A polar surface is hard to bind because water already suits it. The site on this target, a phosphoesterase from an Acidobacteriota bacterium, is built mostly of loops that mix acids, bases and histidines with a few nonpolar side chains, and a binder must repay the cost of displacing their water. Here an 83-residue minibinder is altered step by step, and each variant is compared with the incumbent, the best design so far. All structures and outcomes are a model's predictions, plausible but unverified by experiment.

Target sequence: MKMGSRLRRIGFLADTHSSKPDGSDLPQQALDAFAGVDLIVHLGDIGRKGILERLAKLAPVLVPAGDYKGYLPAKDAGDVAPVKVIEGVSGASVGLTFNLSHPDKKITMDESGVQFLAHPLADLMRRRFGREVDVVAFGGTHRQLELEHEGVLFFNPGSPTLPADRRGDDDLGSVAVLDLSADRPRVELVRLSKA

Starting binder: MPEPFNMTEEEFLAGATEPVFKRRKRETREAIEKQLRRTDLSRRKKNIARDYLRKLKGVDDAEDLFVFQMDFKKYLIQDLGVQ

Modelled complex:
Amino acid sequence: MKMGSRLRRIGFLADTHSSKPDGSDLPQQALDAFAGVDLIVHLGDIGRKGILERLAKLAPVLVPAGDYKGYLPAKDAGDVAPVKVIEGVSGASVGLTFNLSHPDKKITMDESGVQFLAHPLADLMRRRFGREVDVVAFGGTHRQLELEHEGVLFFNPGSPTLPADRRGDDDLGSVAVLDLSADRPRVELVRLSKA
Amino acid sequence: MPEPFNMTEEEFLAGATEPVFKRRKRETREAIEKQLRRTDLSRRKKNIARDYLRKLKGVDDAEDLFVFQMDFKKYLIQDLGVQ
């Protein structure tokens, strides 16, 4: 897909689990972290869709699964076609998935990180995304993560509302900003805190 | 699974007087606390459950409570193995 030919910086969040119709339970600090991005990607487990309306004031919002099953209540669900891959301005490809270990369990996750079972990564990526990709963004664990494996950058933005790795009352969780403007993709995992 | 978690939205909202809301909010809190007493949950899963408790404190009307319960019910089933 070439819709991202001008994408230089992309905001990523996941696992917001919003329960407020107006999206007021998404911290303003998450929106502030996305200042100046060209696109915002919500990887899944959204909750109420009002947070998407707040995010849309900053940049276009993409929900890669296309089916709004992350919306509650279910009557708010949509039927938009899924998007598996986007491309940045310098040609880097980004695979978008929520559950990294599904379907084949060749890539699994635990509290210590991501485990790659012996299998060619290129084959796993082609099965999952229809092609090899330079970056994989994923969610589901509520834990921020960045690692490189076999030349592919993997990252999880964590959760800006229900972080699995919360360290205190002032710790709000995390989002991520992916920079695709240079030759090599770079991600910033942004930890959010109360003022 | 506590009774309010199995109600339809229509059933839940139709009967949601102030005393009923307070009772259902208390039952929701107790359901989360029950999970925190389990010895078979990972630290990650318990931390998420603790954050649900914190989030519940800000739930102040029946409509928000219903949505909270639906989200927590999904977590109970999919991640905590509760039927």
């Amino acid at each position: 897909m070439k819709m991202g030919s001008r994408l230089r910086r992309i905001g990523f969040l996941a696992d917001t689990h919003s329960s407020k119709p107006d999206g007021s339970d998404l911290p303003q600090q998450a929106l502030d972290a996305f200042a100046g991005v060209d696109l915002i990607v919500h990887l899944g487990d959204i909750g109420r869709k009002g947070i998407l309306e707040r995010l849309a004031k900053l940049a276009p919002v993409l929900v890669p699964a296309g089916d709004y099953k992350g919306y509650l209540p279910a009557k708010d669900a949509g039927d938009v076609a899924p998007v598996k891959v986007i491309e940045g301005v310098s040609g880097a490809s980004v695979g978008l998935t929520f559950n990294l270990s599904h379907p084949d369990k060749k890539i699994t996750m635990d509290e210590s990180g991501v485990q790659f079972l012996a299998h060619p990564l290129a084959d796993l990526m082609r099965r999952r995304f229809g092609r090899e990709v330079d970056v994989v963004a994923f969610g589901g664990t509520h834990r921020q993560l960045e690692l490189e494996h076999e030349g592919v950058l993997f990252f999880n933005p964590g959760s800006p509302t229900l972080p699995a790795d919360r360290r205190g009352d002032d710790d709000l969780g995390s989002v991520a900003v992916l920079d695709l403007s240079a030759d090599r993709p770079r991600v910033e995992l942004v930890r959010l805190s109360k003022a | 699974m506590p009774e309010p978690f199995n109600m339809t939205e229509e059933e839940f909202l139709a009967g949601a007087t102030e005393p009923v809301f307070k009772r259902r909010k208390r039952e929701t809190r107790e359901a989360i606390e029950k999970q925190l007493r389990r010895t078979d949950l990972s630290r990650r899963k318990k931390n998420i459950a603790r954050d649900y408790l914190r989030k519940l404190k800000g739930v102040d009307d029946a409509e928000d409570l219903f949505v909270f319960q639906m989200d927590f019910k999904k977590y109970l089933i999919q991640d905590l193995g509760v039927q």

Substitutions always refer to the binder, which meets the site mainly with helices 3 and 4.

## Step 1: R54W and V67E

R54, on helix 3, lies against target R166 despite their like charges. V67, on helix 4, packs against target S19, R48 and L72. With R54W and V67E, predicted affinity worsens. The model cannot place this variant reliably, so the cause is uncertain, though burying a carboxylate where valine sat could be costly. The starting design remains the incumbent.

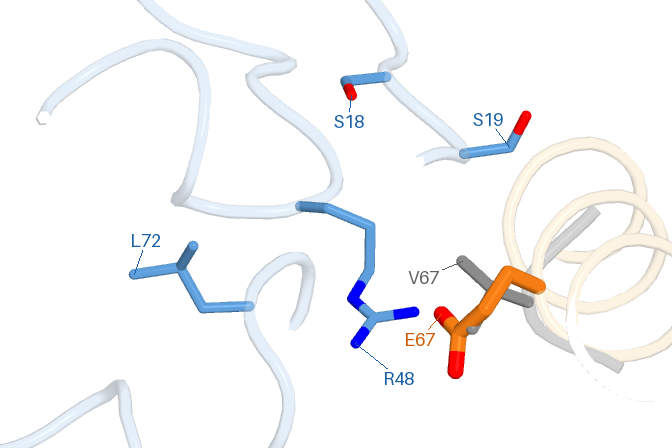
V67E near target S19, R48 and L72, with the old side chain gray, the new one orange and target residues blue. Here and below, any dashes link polar atoms that lie close in one sampled model; the text counts only contacts that most of the models share.

## Step 2: Y52H and D71F

Y52, on helix 3, rests on target L162, while D71, on helix 4, hydrogen-bonds to target H17 and touches L72. Making Y52H and D71F is predicted to disfavor binding, and both are dropped. No dependable binding geometry emerges. Phenylalanine cannot supply the hydrogen bond and histidine offers less nonpolar surface, so either could be responsible.

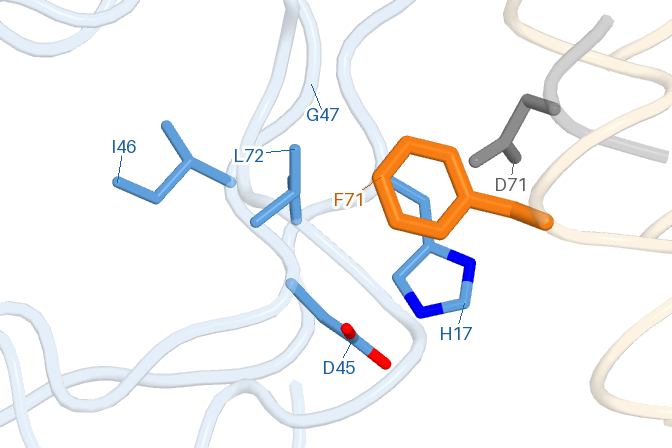
D71F near target H17, D45 and L72.

## Step 3: D51S

D51, on helix 3, touches target L162 and forms a salt bridge with target R166. Under D51S, modelled binding is greatly improved, and the variant becomes the incumbent. S51 keeps the L162 contact and hydrogen-bonds to the backbone of target P163. Binder K55 gains a hydrogen bond to target S19, and binder R44 shifts from target A164 to R143. A small, neutral side chain probably fits this loop better than a carboxylate, even at the price of a salt bridge.

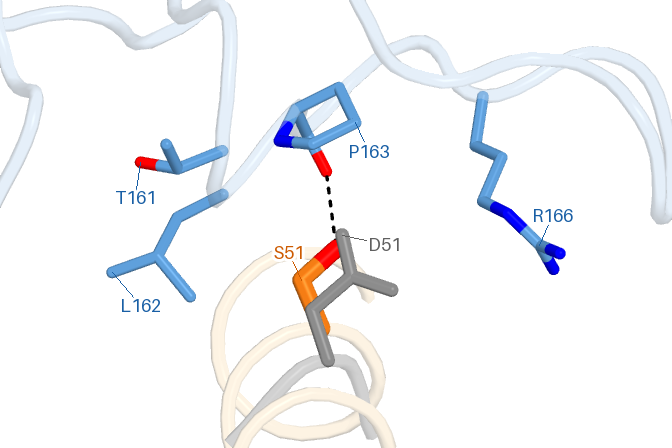
D51S beside target L162, P163 and R166.

## Step 4: D64S and K74Y

On helix 4, D64 forms a salt bridge with target K20, and K74 forms one with target D45 while also contacting target Y68. In the computed comparison, D64S with K74Y hurts binding badly. S64 only grazes the K20 loop, and Y74 settles against target K69 and Y71. The new packing apparently cannot repay two lost salt bridges, though the blame cannot be divided. Neither substitution is kept.

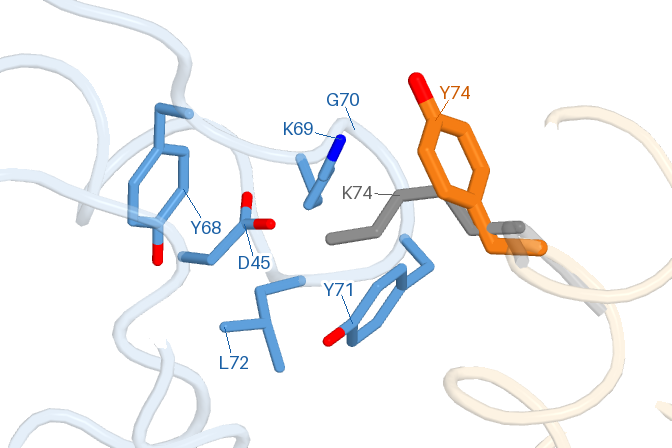
K74Y among target D45, Y68, K69 and Y71.

## Step 5: R54K and F68L

R54 still lies against target R166, and F68, on helix 4, only brushes target S19. With R54K and F68L, expected affinity falls sharply, so the incumbent stands. The model finds no convincing placement. Both changes look conservative, and the old contacts do not explain so large a loss.

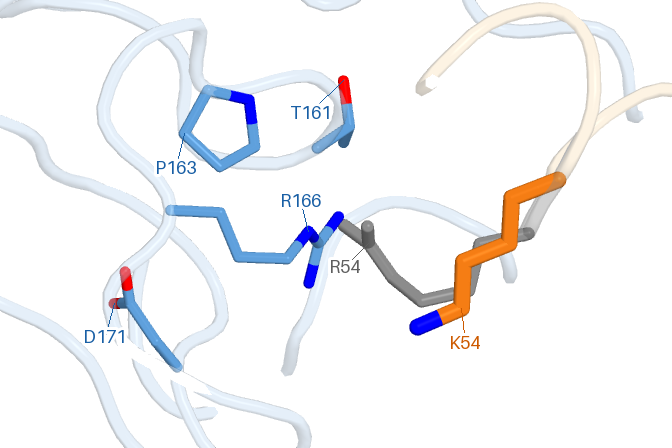
R54K near target R166 and D171.

## Step 6: D64L and Q78D

D64 pairs with target K20, whereas Q78, further along helix 4, has no lasting contact with the target. The combination of D64L and Q78D is predicted to disfavor binding strongly and is discarded. L64 touches K20 without pairing with its charge, and D78 makes no stable contact. Three other links vanish: binder K55 to target D25, binder G58 to target K20, and binder E63 to target R48. This suggests a disturbance well beyond one salt bridge.

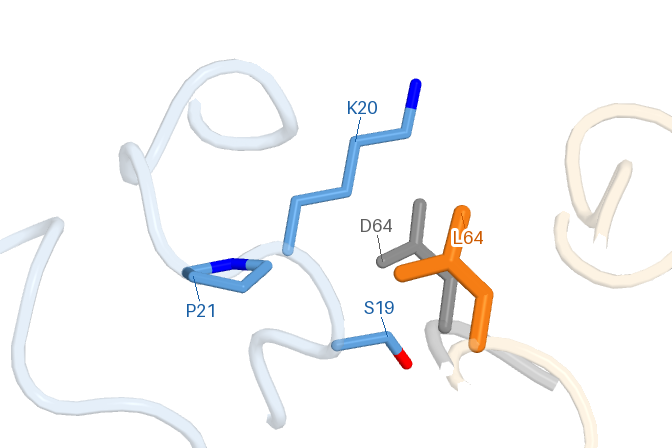
D64L beside target S19, K20 and P21.

## Step 7: I48F and D71K

I48, on helix 3, packs against target H142 and A164, and D71 hydrogen-bonds to target H17. Under I48F and D71K, predicted binding is severely impaired, and the incumbent stays. The variant has no reliable pose. A ring may crowd the space that isoleucine fills, or lysine may be a poor partner for H17.

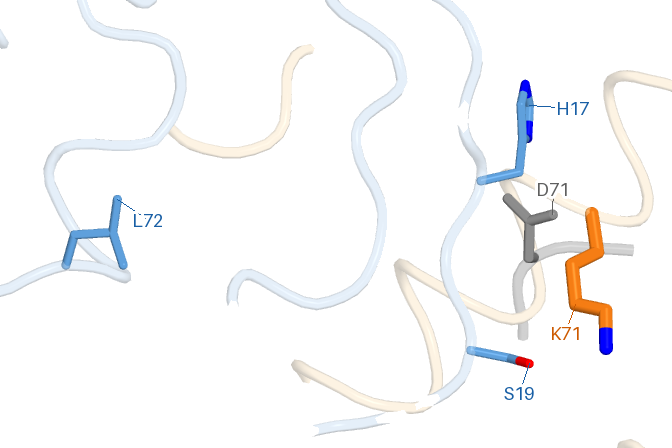
D71K near target H17, S19 and L72.

## Step 8: E9L and E63K

E9, on helix 1, forms a salt bridge with target K75, and E63, on helix 4, forms one with target R48. Testing E9L with E63K shows a heavy loss of computed binding, and both are rejected. The model cannot settle on a complex. Removing two ion pairs while setting a lysine near an arginine is a plausible cause.

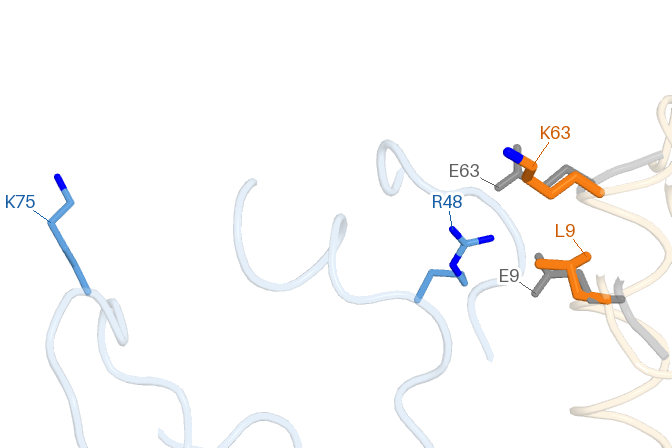
E63K and E9L with target R48 and K75.

## Step 9: Y52F

In the incumbent, Y52 rests on target L162 and hydrogen-bonds to target H17. With Y52F, predicted affinity worsens greatly, so tyrosine stays. No trustworthy pose remains. Since only the hydroxyl is removed, that group probably helps to seat the binder, perhaps through its bond to H17.

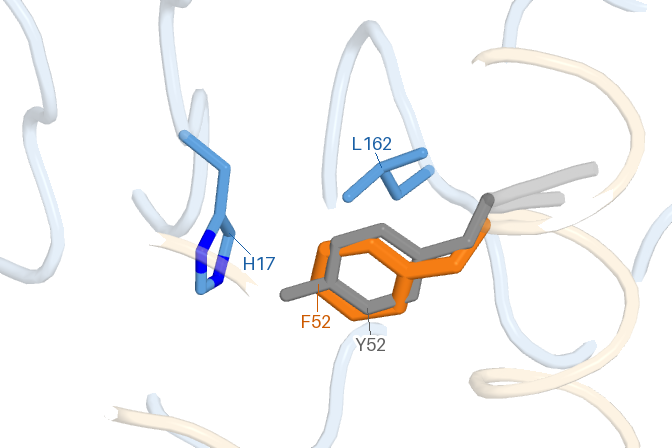
Y52F beside target H17 and L162.

## Step 10: K55M and V67F

K55, on helix 3, hydrogen-bonds to target S19 and the H17 backbone, pairs with target D25 and touches L162. V67 lies against target S19 and R48. Together, K55M and V67F are predicted to favor binding, and both enter the incumbent. M55 packs against target T161 and L162, while F67 keeps valine's partners and reaches target L72 and P73. Nonpolar packing may be worth more here than lysine's polar bonds, which compete with water, but this step cannot assign the credit.

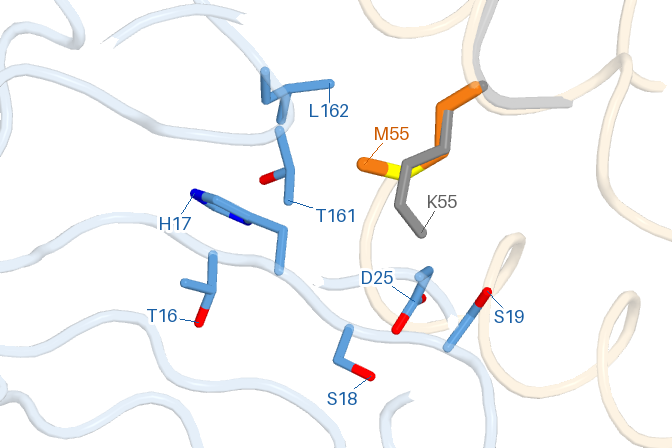
K55M among target H17, S19, D25, T161 and L162.

## Step 11: R44Q and D64S

R44, on helix 3, hydrogen-bonds to the backbone of target T141 but sits close to the like charge of target R143. D64 still pairs with target K20. Under R44Q and D64S, modelled binding is improved, and both are carried forward.

Q44 hydrogen-bonds to target R143 and the E111 backbone, and packs against both residues and A164. S64 rests on K20. Binder N47, R50 and S51 gain contacts with target R166 as S51 releases P163. Relief of the repulsion between arginines is a likely contributor, though neither change is isolated. Since D64S is tolerated here, K74Y becomes the stronger suspect in step 4.

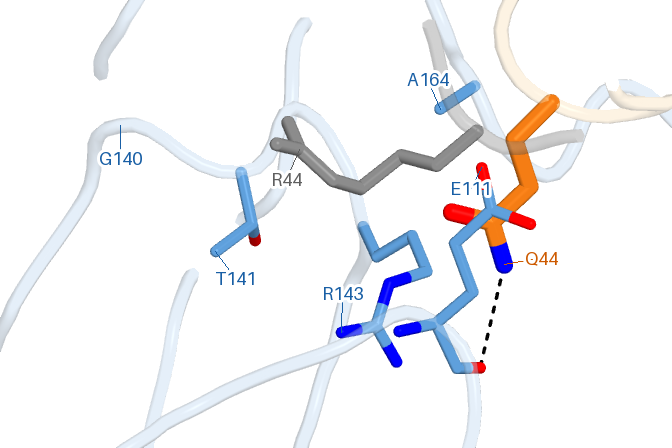
R44Q near target E111, T141, R143 and A164.

## Step 12: F67V

F67 now packs against just S19 and R48 of the target. Restoring valine with F67V neither helps nor hurts computed binding appreciably, and the incumbent keeps phenylalanine. V67 touches the same two residues. The ring therefore seems dispensable, which points to K55M as the main source of the gain in step 10.

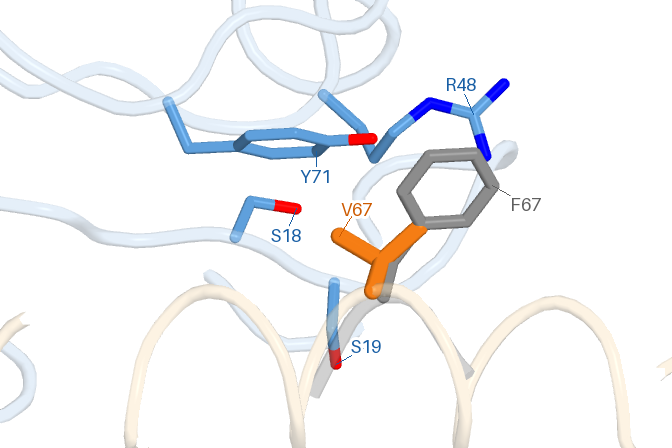
F67V beside target S19 and R48.

## Step 13: R50K

R50, on helix 3, hydrogen-bonds through its backbone to target R166. With R50K, predicted affinity is roughly maintained, and the incumbent is unchanged. K50 hardly reaches R166, and binder Q44 loses its bond to the target E111 backbone. Neither contact appears decisive.

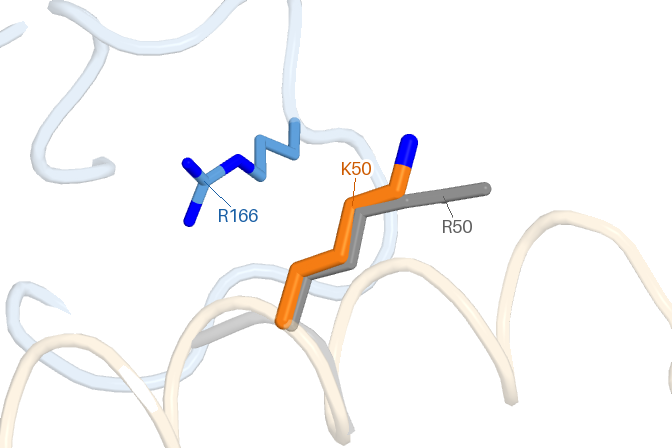
R50K beside target R166.

## Step 14: S51I and F67E

S51 touches target L162 and hydrogen-bonds to target R166, while F67 covers target S19 and R48. Introducing S51I and F67E is predicted to disfavor binding strongly, and neither is retained. The model offers no credible complex. Branched isoleucine may be too bulky for the loop, and glutamate at 67 again accompanies a loss, as in step 1.

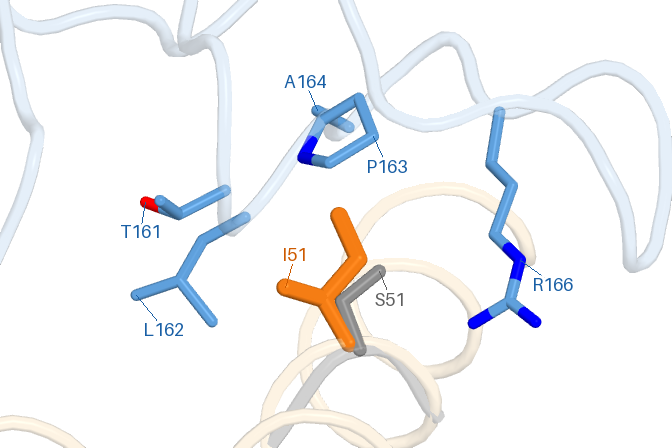
S51I, laid onto the earlier design's pose, near target L162, P163 and R166.

## Step 15: I48Y and D71S

I48 still fits against target H142 and A164, and D71 still bonds to target H17. Under I48Y and D71S, expected binding is greatly impaired, so the incumbent holds. Again there is no reliable placement. As in step 7, a ring at 48 comes with loss of the aspartate at 71, leaving the two effects entangled.

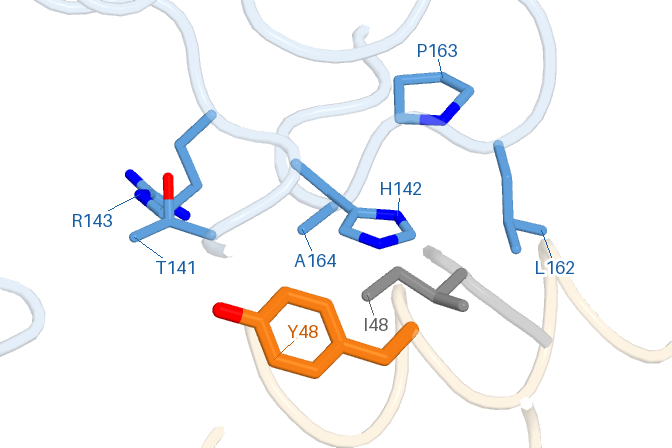
I48Y near target H142, L162 and A164.

## Step 16: K45Y and R54Q

K45, on helix 3, only skims target E111. R54, still near target R166, now hydrogen-bonds to the target D171 backbone and packs against L172. In the model, K45Y with R54Q hurts binding, and both are set aside. Y45 finds no steady partner, and Q54 merely grazes target K194. Binder Y75 gains contacts with target H17 and H142, but binder S42 and Q44 lose hydrogen bonds to target E111, and binder I48 leaves H142. Arginine's reach may matter more at 54 than its unfavorable neighbor.

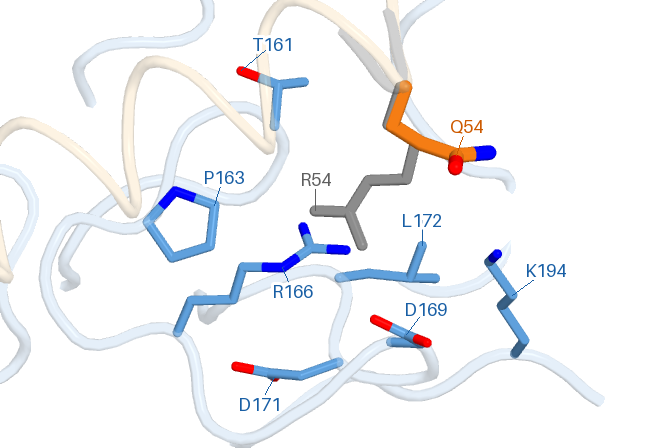
R54Q near target R166, D171, L172 and K194.

## Step 17: Q44L

Q44 hydrogen-bonds to target E111 and R143 and packs against them and A164. Q44L has an essentially neutral influence on predicted binding, so glutamine stays. L44 keeps all three packing partners without the hydrogen bonds. This suggests that filling the space without a positive charge matters more than polar bonding.

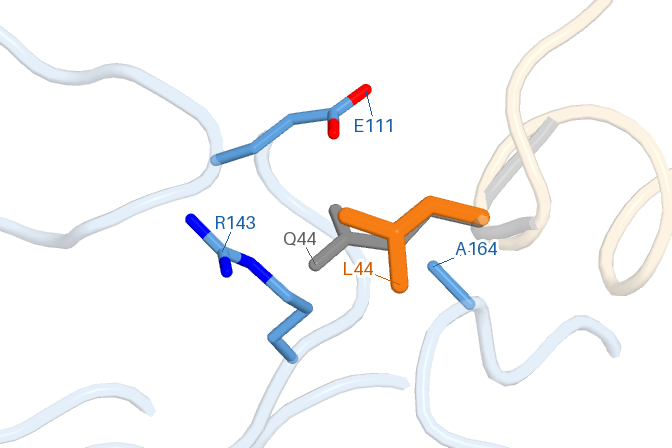
Q44L beside target E111, R143 and A164.

## What the target wants

The best design is the incumbent from step 11, carrying R44Q, D51S, K55M, D64S and V67F. Its predicted binding is far better than that of the start, and its interface is modelled with confidence.

Final binder: MPEPFNMTEEEFLAGATEPVFKRRKRETREAIEKQLRRTDLSRQKKNIARSYLRMLKGVDDAESLFFFQMDFKKYLIQDLGVQ

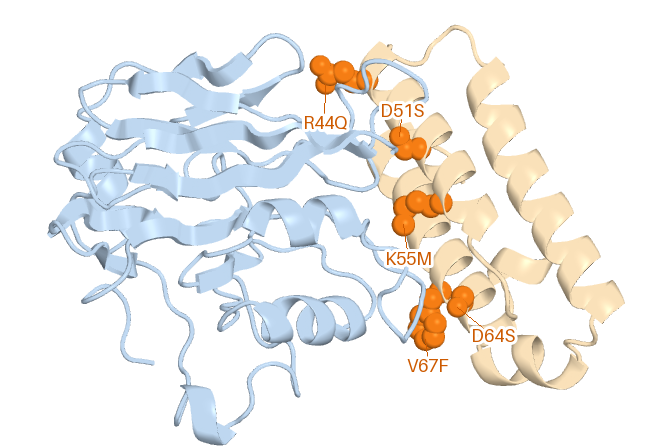
The final complex, with the target pale blue, the binder pale orange and side chains that differ from the start as orange spheres.

On helix 3, the predictions favor a small, neutral serine at 51 and a tyrosine, hydroxyl included, at 52, both against target L162. These positions have the clearest evidence. Less directly, the predictions favor methionine at 55 against target T161 and L162, and an uncharged glutamine or leucine at 44 beside target R143. Position 50 accepts arginine or lysine.

On helix 4, they favor a nonpolar residue at 67, either valine or phenylalanine, over target S19 and R48, and they tolerate serine at 64. Paired substitutions also argue, less firmly, for keeping binder I48 against target H142 and A164, R54 by target D171 and L172, E63 opposite target R48, D71 on target H17, and K74.

The changes to avoid, each seen only in combination, are rings at 48, a branched side chain at 51, leucine at 64, glutamate at 67 and charge reversals at 63 or 71. Despite the site's many charges, the predictions favor snug, uncharged side chains at several central positions, supported by a few well-placed polar contacts.